The binder covered a largely basic surface of the bacterial large ribosomal subunit protein uL13. Arginine-rich helices made up much of it, with a patch of leucine and histidine to one side and, to the other, a tyrosine-bearing strand that led into a loop of proline, histidines and glutamates.

Target sequence: MLRKEDVQSDWYVIDGDGLIVGRLATQIATVLMGKHKPEYTPHVACGDHVIVVNVERVRFSGKPLGHSDHPYFTNKMFLRTYERYSGYPSGRKVLTAAEVWKRHPERILREAVRRMLPKNKLGRKMLRRLKLYVGPEHPHEAQRPKPFPEHLLRKCGKQP

Starting minibinder: GYFDIFKEIAKDYGFELKREEDEDYDEYTYYVKAKNGKEFRFIADDEDAIDLLEILIATIIKYQ

A model of the two together, with the target as the first chain:
Amino acid sequence: MLRKEDVQSDWYVIDGDGLIVGRLATQIATVLMGKHKPEYTPHVACGDHVIVVNVERVRFSGKPLGHSDHPYFTNKMFLRTYERYSGYPSGRKVLTAAEVWKRHPERILREAVRRMLPKNKLGRKMLRRLKLYVGPEHPHEAQRPKPFPEHLLRKCGKQP
Amino acid sequence: GYFDIFKEIAKDYGFELKREEDEDYDEYTYYVKAKNGKEFRFIADDEDAIDLLEILIATIIKYQ
């Protein structure tokens, strides 16, 4: 199979601290899809793996409001919403980013990236190449991850 | 399924593998606790054992 014989995947690492969720998700999605490669093929999973550490410290744009626990809390933490999947009849539930962050902070970035990937099996395969970690460490040293391309990171806001 | 198998593998290497069902989402949050007490949490695709196994093996290699 061409896609398996020809797959050469790199691993990249990003420190998520201070980066803007939507902008970061765009750059991550580009790399997961392989659009950053000259050999990009739309129907083949030819993208790379992306590790994000400090994923709980990503931010939305906007004016900081101050918060006892969140370093970059903005009004968008109340305005961005996430739909809950429910097995119950009429069980649709909507969560704010503040509620999601409290329990599952990695989901904020994960959902932003998911929305930018194809809604099919290939997109789910791409999403599995995204590794999200709370805190500064990850377990993928054996993959020898490279720093994420600086020119893509410049689009994601300032790092502290 | 495969979670119980991976839990036994982790135990054999001195690691603890746990999961927490997210009732608000159709996904699990996984926790791998290494011998030195370090714990990683992550979300993985429950329908694809490869994702979970990859992270488990990487953690074992790092913290043996």

The binder had 64 residues, so every higher residue number here belongs to the target, and lower numbers belong to the binder unless stated otherwise. At the start, its acidic loop at positions 22–25 and E27 on its second strand faced the target's arginines. Its third strand lay against E106, R107, R110 and Y133, and its second helix ran from R128 to P139.

All structures and outcomes came from computation, and none was measured in the laboratory. Each mutant was made from the working design, the best so far, and replaced it only after a predicted gain.

E23→Q + R41→L gave a predicted loss. On the third strand, R41 had formed a salt bridge with E106 and hydrogen bonds to H104 and the R103 backbone, while the loop backbone at E23 had bonded to R84. The mutant could not be placed reliably, perhaps because leucine could not replace arginine's polar contacts.

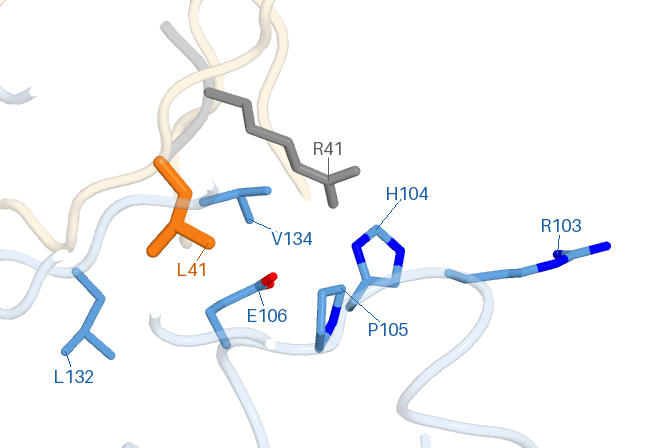
R41→L near target R103, H104 and E106, with the old side chain gray, the new one orange and target residues blue. Only one of the repeated predictions is pictured each time, with dashes for its possible hydrogen bonds; the description keeps to bonds found in a majority of the models.

Y25→F + K62→Q brought a predicted gain and became the working design. Without its hydroxyl, the loop's aromatic ring kept L95 and R107 and also reached Y82, V100 and H104. On the second helix, Q62 gave up lysine's salt bridge with E141 but extended its hydrogen bonding from the backbone of H138 to that of H140 and E141. Either the fuller packing or the amide's fit to exposed backbone could have been responsible.

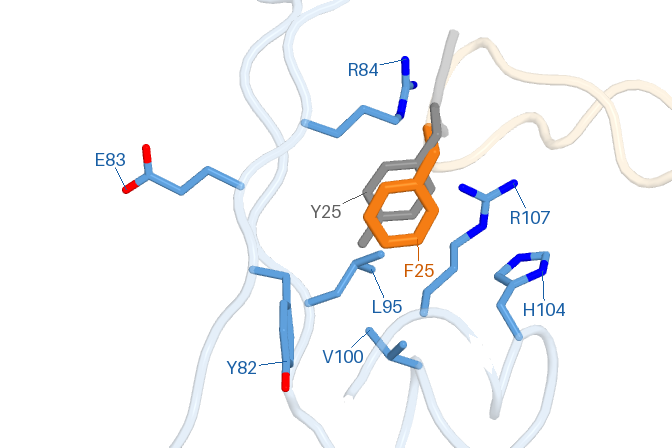
Y25→F among target Y82, L95, V100, H104 and R107.

D22→S + E47→R was also a predicted gain and was carried forward. S22 kept the loop's hydrogen bond to H104 but no longer rested against it. In another loop, R47 replaced a salt bridge to R124 with a close approach of like charges, and D45 lost its own bridge to R124. These contacts did not explain the improvement.

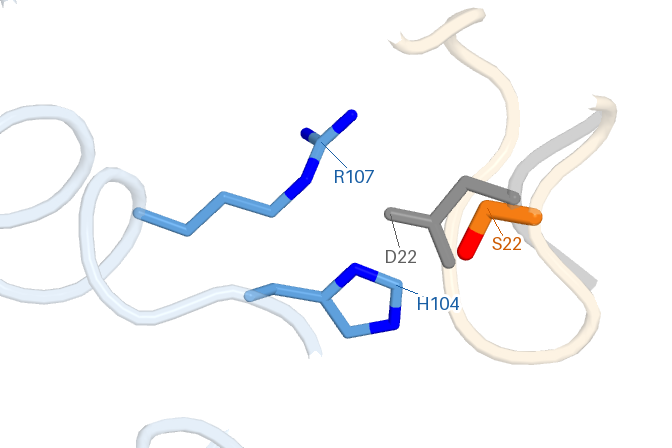
D22→S beside target H104 and R107.

S22→D + D24→L + F25→Y + K38→F produced a large predicted loss. L24 found packing against Y82, R84 and K93 but forfeited the salt bridge to R103, and Y25 left L95, V100 and H104. On the third strand, F38 could not keep lysine's pairing with E137. D22 gained a bridge to R107, but the whole binder shifted, which made the blame hard to assign.

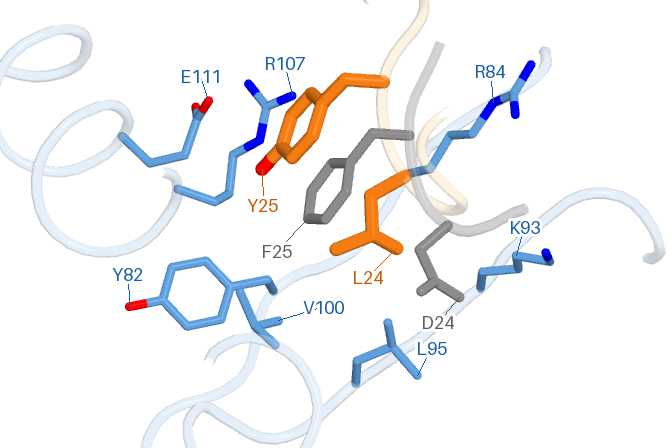
D24→L and F25→Y with target Y82, R84, L95, R107 and E111.

With I43→E + D51→E, the prediction was essentially unchanged. On the third strand, E43 traded packing against R107 and R110 for polar contacts, including a salt bridge to R107, but sat close to the similarly charged E106. On the second helix, E51 stayed against R128 and lost the bridge to K131. Benefits and costs may have cancelled.

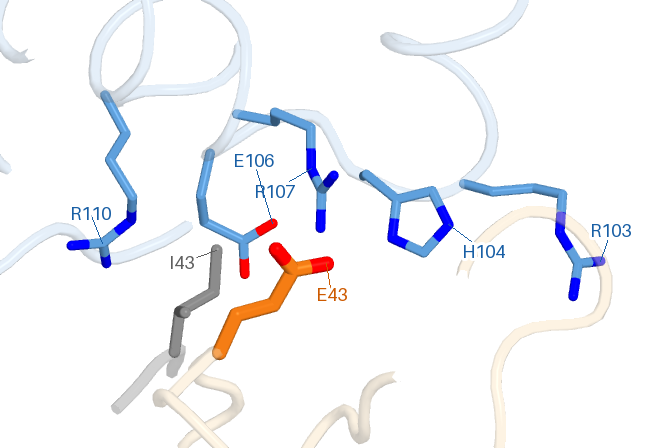
I43→E near target H104, E106, R107 and R110.

I9→L + A58→Q made no appreciable predicted difference. Position 9, on the first helix, had no lasting contact with the target in either form. A58 had only grazed the target, whereas glutamine reached from the second helix to hydrogen-bond with H140 and lean on Q143. Added contacts did not by themselves make a better design.

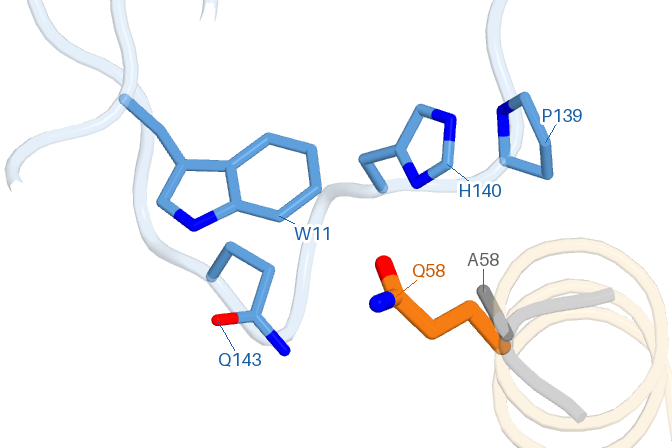
A58→Q beside target W11, P139, H140 and Q143.

D48→E + Q62→F led to a large predicted loss, with no dependable bound structure. Loop residue D48 had paired with R128, and Q62 had bonded to the backbone of H138, H140 and E141. Phenylalanine's side chain could not make those bonds, and the longer acid may have fitted R128 less well.

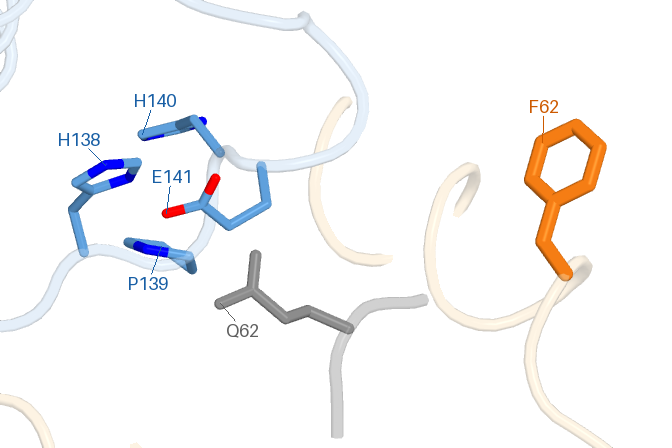
Q62→F, laid onto the earlier design's pose, near target H138, P139, H140 and E141.

F25→Y + D51→N came out about level in the prediction. Y25 left the patch around L95 and merely brushed Y85, while N51 held K131 through a hydrogen bond instead of a salt bridge. New contacts elsewhere, including a bridge from E23 to R84, may have compensated, so phenylalanine at 25 did not appear indispensable.

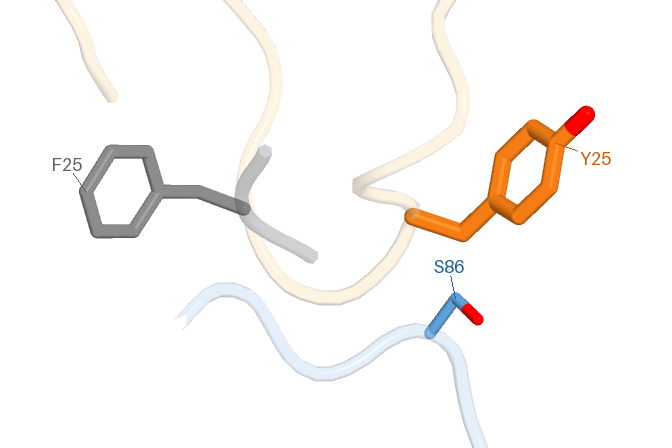
F25→Y near target S86, with the old binder laid onto the new pose.

For F25→S + E27→D + F40→W + T59→V, the predicted loss was large, and no convincing complex emerged. Serine removed the ring that had covered L95 and V100, and aspartate shortened the acid that had reached R107 and R110. Tryptophan added bulk where F40, on the third strand, had met Y133 and E137 through P139. T59 had scarcely touched the target.

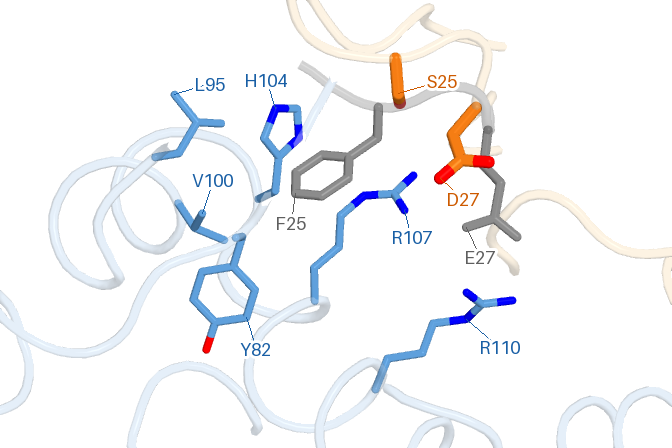
F25→S and E27→D, laid onto the earlier design's pose, with target L95, V100, R107 and R110.

F40→N + I43→N + T59→L + Y63→L likewise gave a large predicted loss and left the binder's placement uncertain. F40 and I43 had supplied much of the third strand's packing, and Y63 had hydrogen-bonded to E137 from the end of the second helix. Asparagine, short and poorly suited to strands, may have weakened both the interface and the binder's sheet.

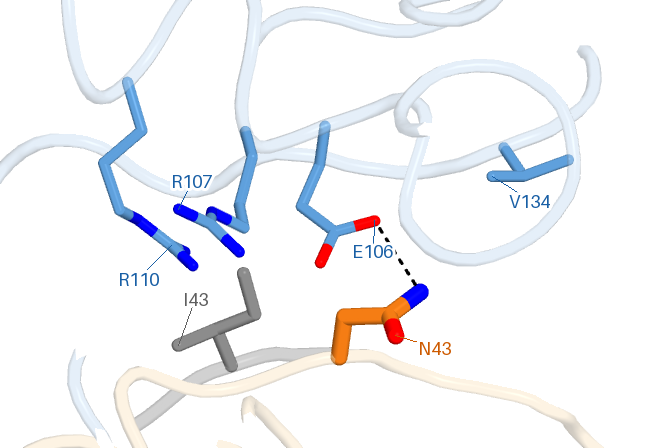
I43→N near target E106, R107, R110 and V134.

S22→N + I55→L registered a predicted loss. N22 retained the hydrogen bond to H104 and added packing there, while L55, on the second helix, settled against K131, which isoleucine had only skimmed. The contacts offered no clear reason for the decline.

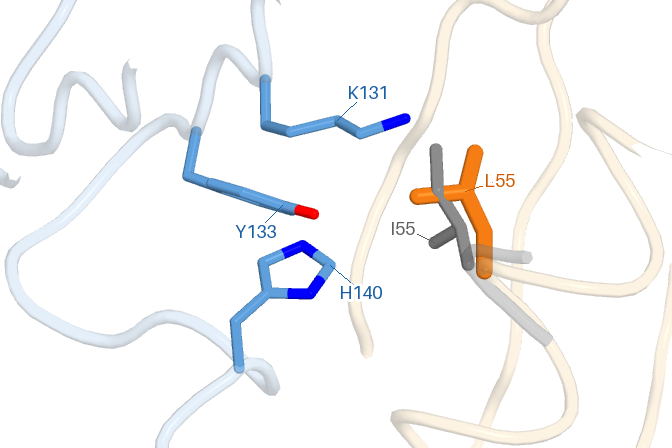
I55→L beside target K131, Y133 and H140.

D26→P + D45→E + D51→E + Y63→F yielded a predicted gain and became the working design. D45 had hardly engaged the target, but the longer E45 reached from the third strand to form salt bridges with R110 and R114, and E51 also paired with R110. P26 made no steady contact from its loop, and F63 stayed on P139 without the hydrogen bond to E137. Better reach into the arginine cluster was a plausible cause, although D51→E had earlier been part of a neutral mutant.

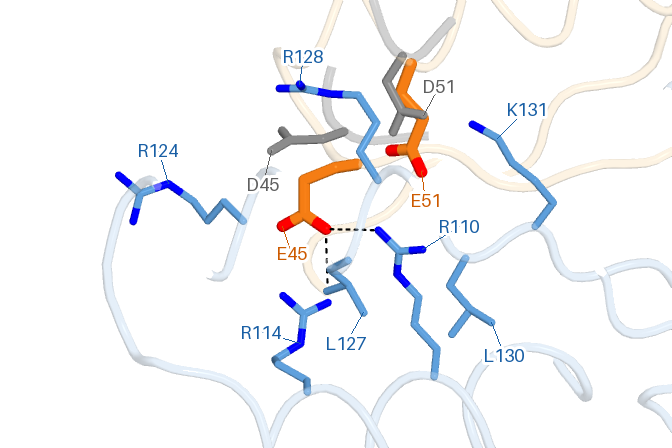
D45→E and D51→E among target R110, R114, R128 and K131.

F40→Q + I55→T added a further predicted gain, and both mutations were kept. Q40 still lay against Y133 and P139 but released E137 and H138, while T55 kept Y133 and let go of K131. The thinner contacts did not account for the result, though polar side chains may have suited this partly charged edge.

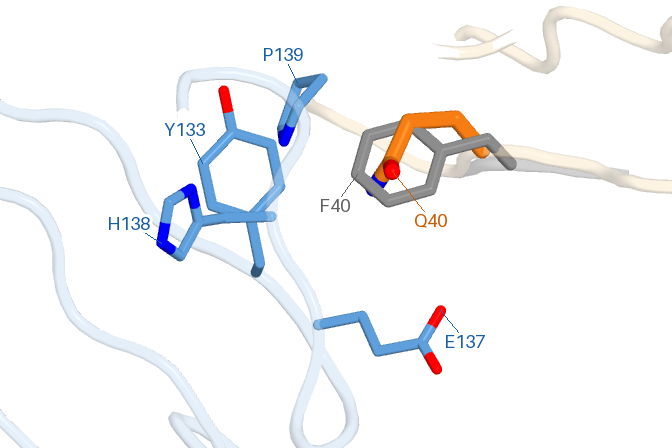
F40→Q with target Y133, E137, H138 and P139.

P26→L + D48→N incurred a large predicted loss. L26 gained packing on Y85, whereas N48 remained against R128 without the salt bridge. Losing that charge pair was one likely cost, and losing proline's restraint on the loop may have been another.

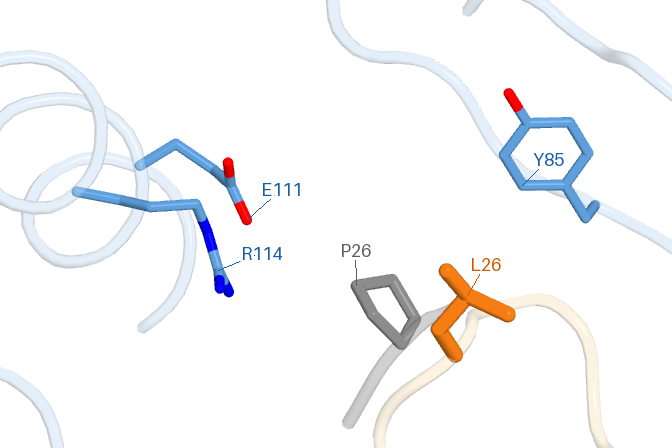
P26→L near target Y85, E111 and R114.

E8→Q + Q40→L + I43→A + E51→Q also ended in a large predicted loss. Position 8 lay off the interface, L40 kept glutamine's partners, and the smaller A43 still touched E106. However, neutral Q51 lost the bridge to R110 and most of its contact with R128, and E27 also parted from R110. This suggested that weaker charge pairing mattered.

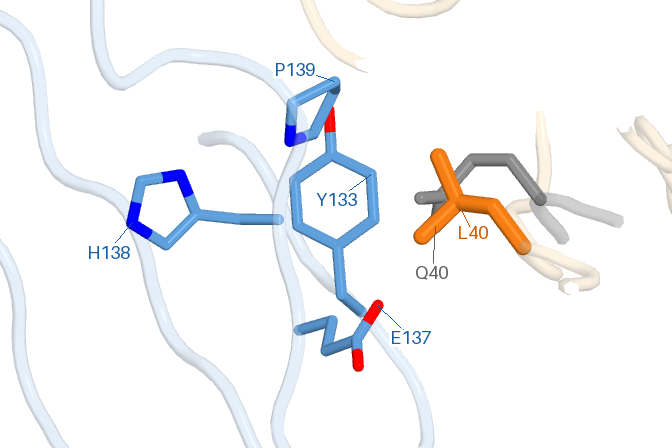
Q40→L beside target Y133, E137, H138 and P139.

F25→L + E27→D + E54→K + T59→S resulted in a large predicted loss, and the binder had no well-defined position. E54, on the second helix, had paired with K131 and rested on R128, so lysine there would probably have been repelled. The mutant also removed the ring at 25 and shortened the acid serving R107, R110 and R114.

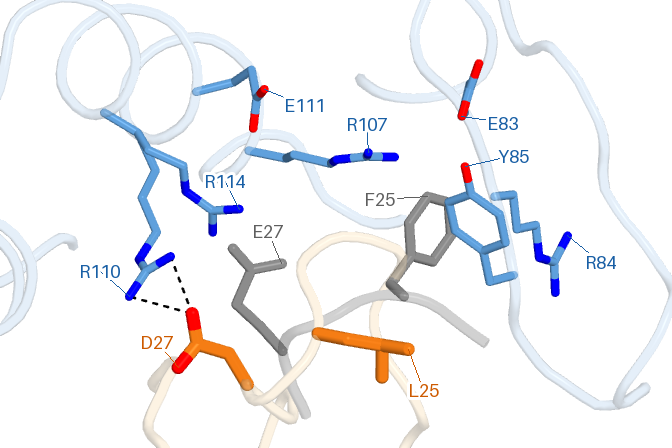
F25→L and E27→D with target Y85, R107, R110 and R114.

With E27→D + Y28→D + V32→I + I50→A, the predicted loss was again large, and no trustworthy pose remained. Y28 and V32, on the second strand, had made no consistent target contact, while I50 had lain against R128. Reduced reach at 27 was again a suspect, but adjacent aspartates could also have destabilized the strand.

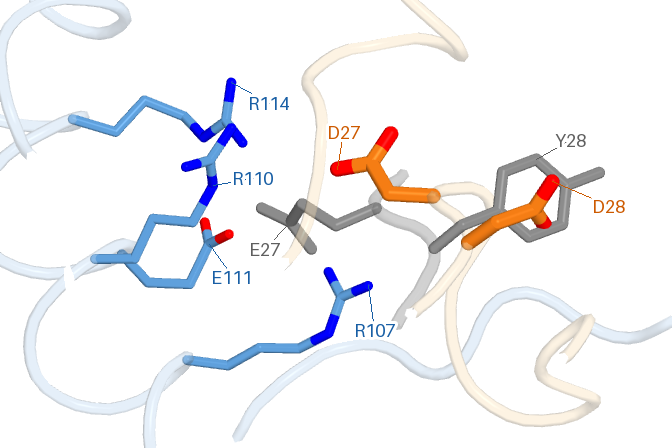
E27→D and Y28→D near target R107, R110, E111 and R114.

E45→L + Q62→F caused a large predicted loss. L45 gave up the salt bridges to R110 and R114, and E27 lost R114 as well. F62 still lay on P139 but no longer bonded to the backbone of H138 and E141. Hydrophobic side chains seemed poor substitutes for these polar contacts, although the two mutations were not separated.

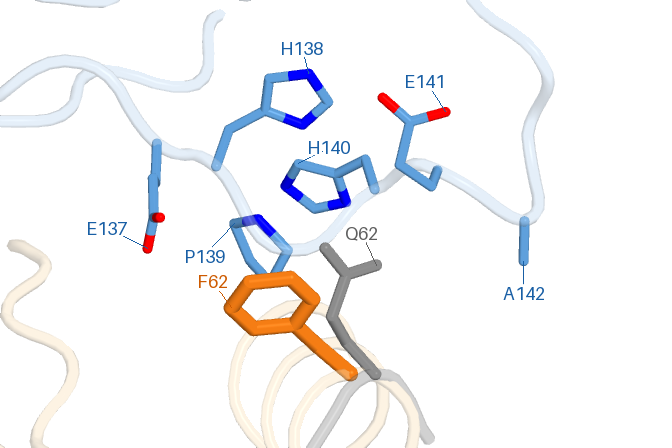
Q62→F beside target H138, P139, H140 and E141.

The best design was the one reached with F40→Q + I55→T. It also carried D22→S + Y25→F + D26→P + D45→E + E47→R + D51→E + K62→Q + Y63→F, and represented a large predicted gain over the start.

Final sequence: GYFDIFKEIAKDYGFELKREESEDFPEYTYYVKAKNGKEQRFIAEDRDAIELLETLIATIIQFQ

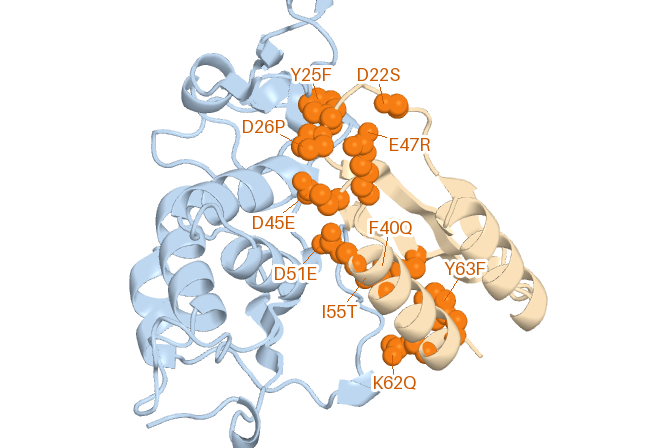
The final complex, with the target pale blue, the binder pale orange and side chains that differ from the start as orange spheres.

Because every mutant combined mutations, the preferences of single positions remained inferences. The predictions chiefly favored acids that could reach the target's basic residues: glutamates at binder positions 27, 45 and 51 for the cluster of R107, R110 and R114, with D48 for R128 and E54 for K131. They also favored R41 opposite E106 and glutamine at 62 for the backbone around P139. Packing came from F25 on L95 and H104, I43 on E106, I50 on R128, and Q40, F42 and T55 around Y133, with some latitude at 25, 43 and 51.

The predictions argued against shortening E27, neutralizing D48, reversing the charge at 54, putting small residues at 43, or placing hydrophobic side chains at 24, 41, 45 or 62. Extra contacts alone were an unreliable guide, and the favored designs preserved charge pairing around R110 and R128 together with hydrogen bonds to the target's exposed loop backbone.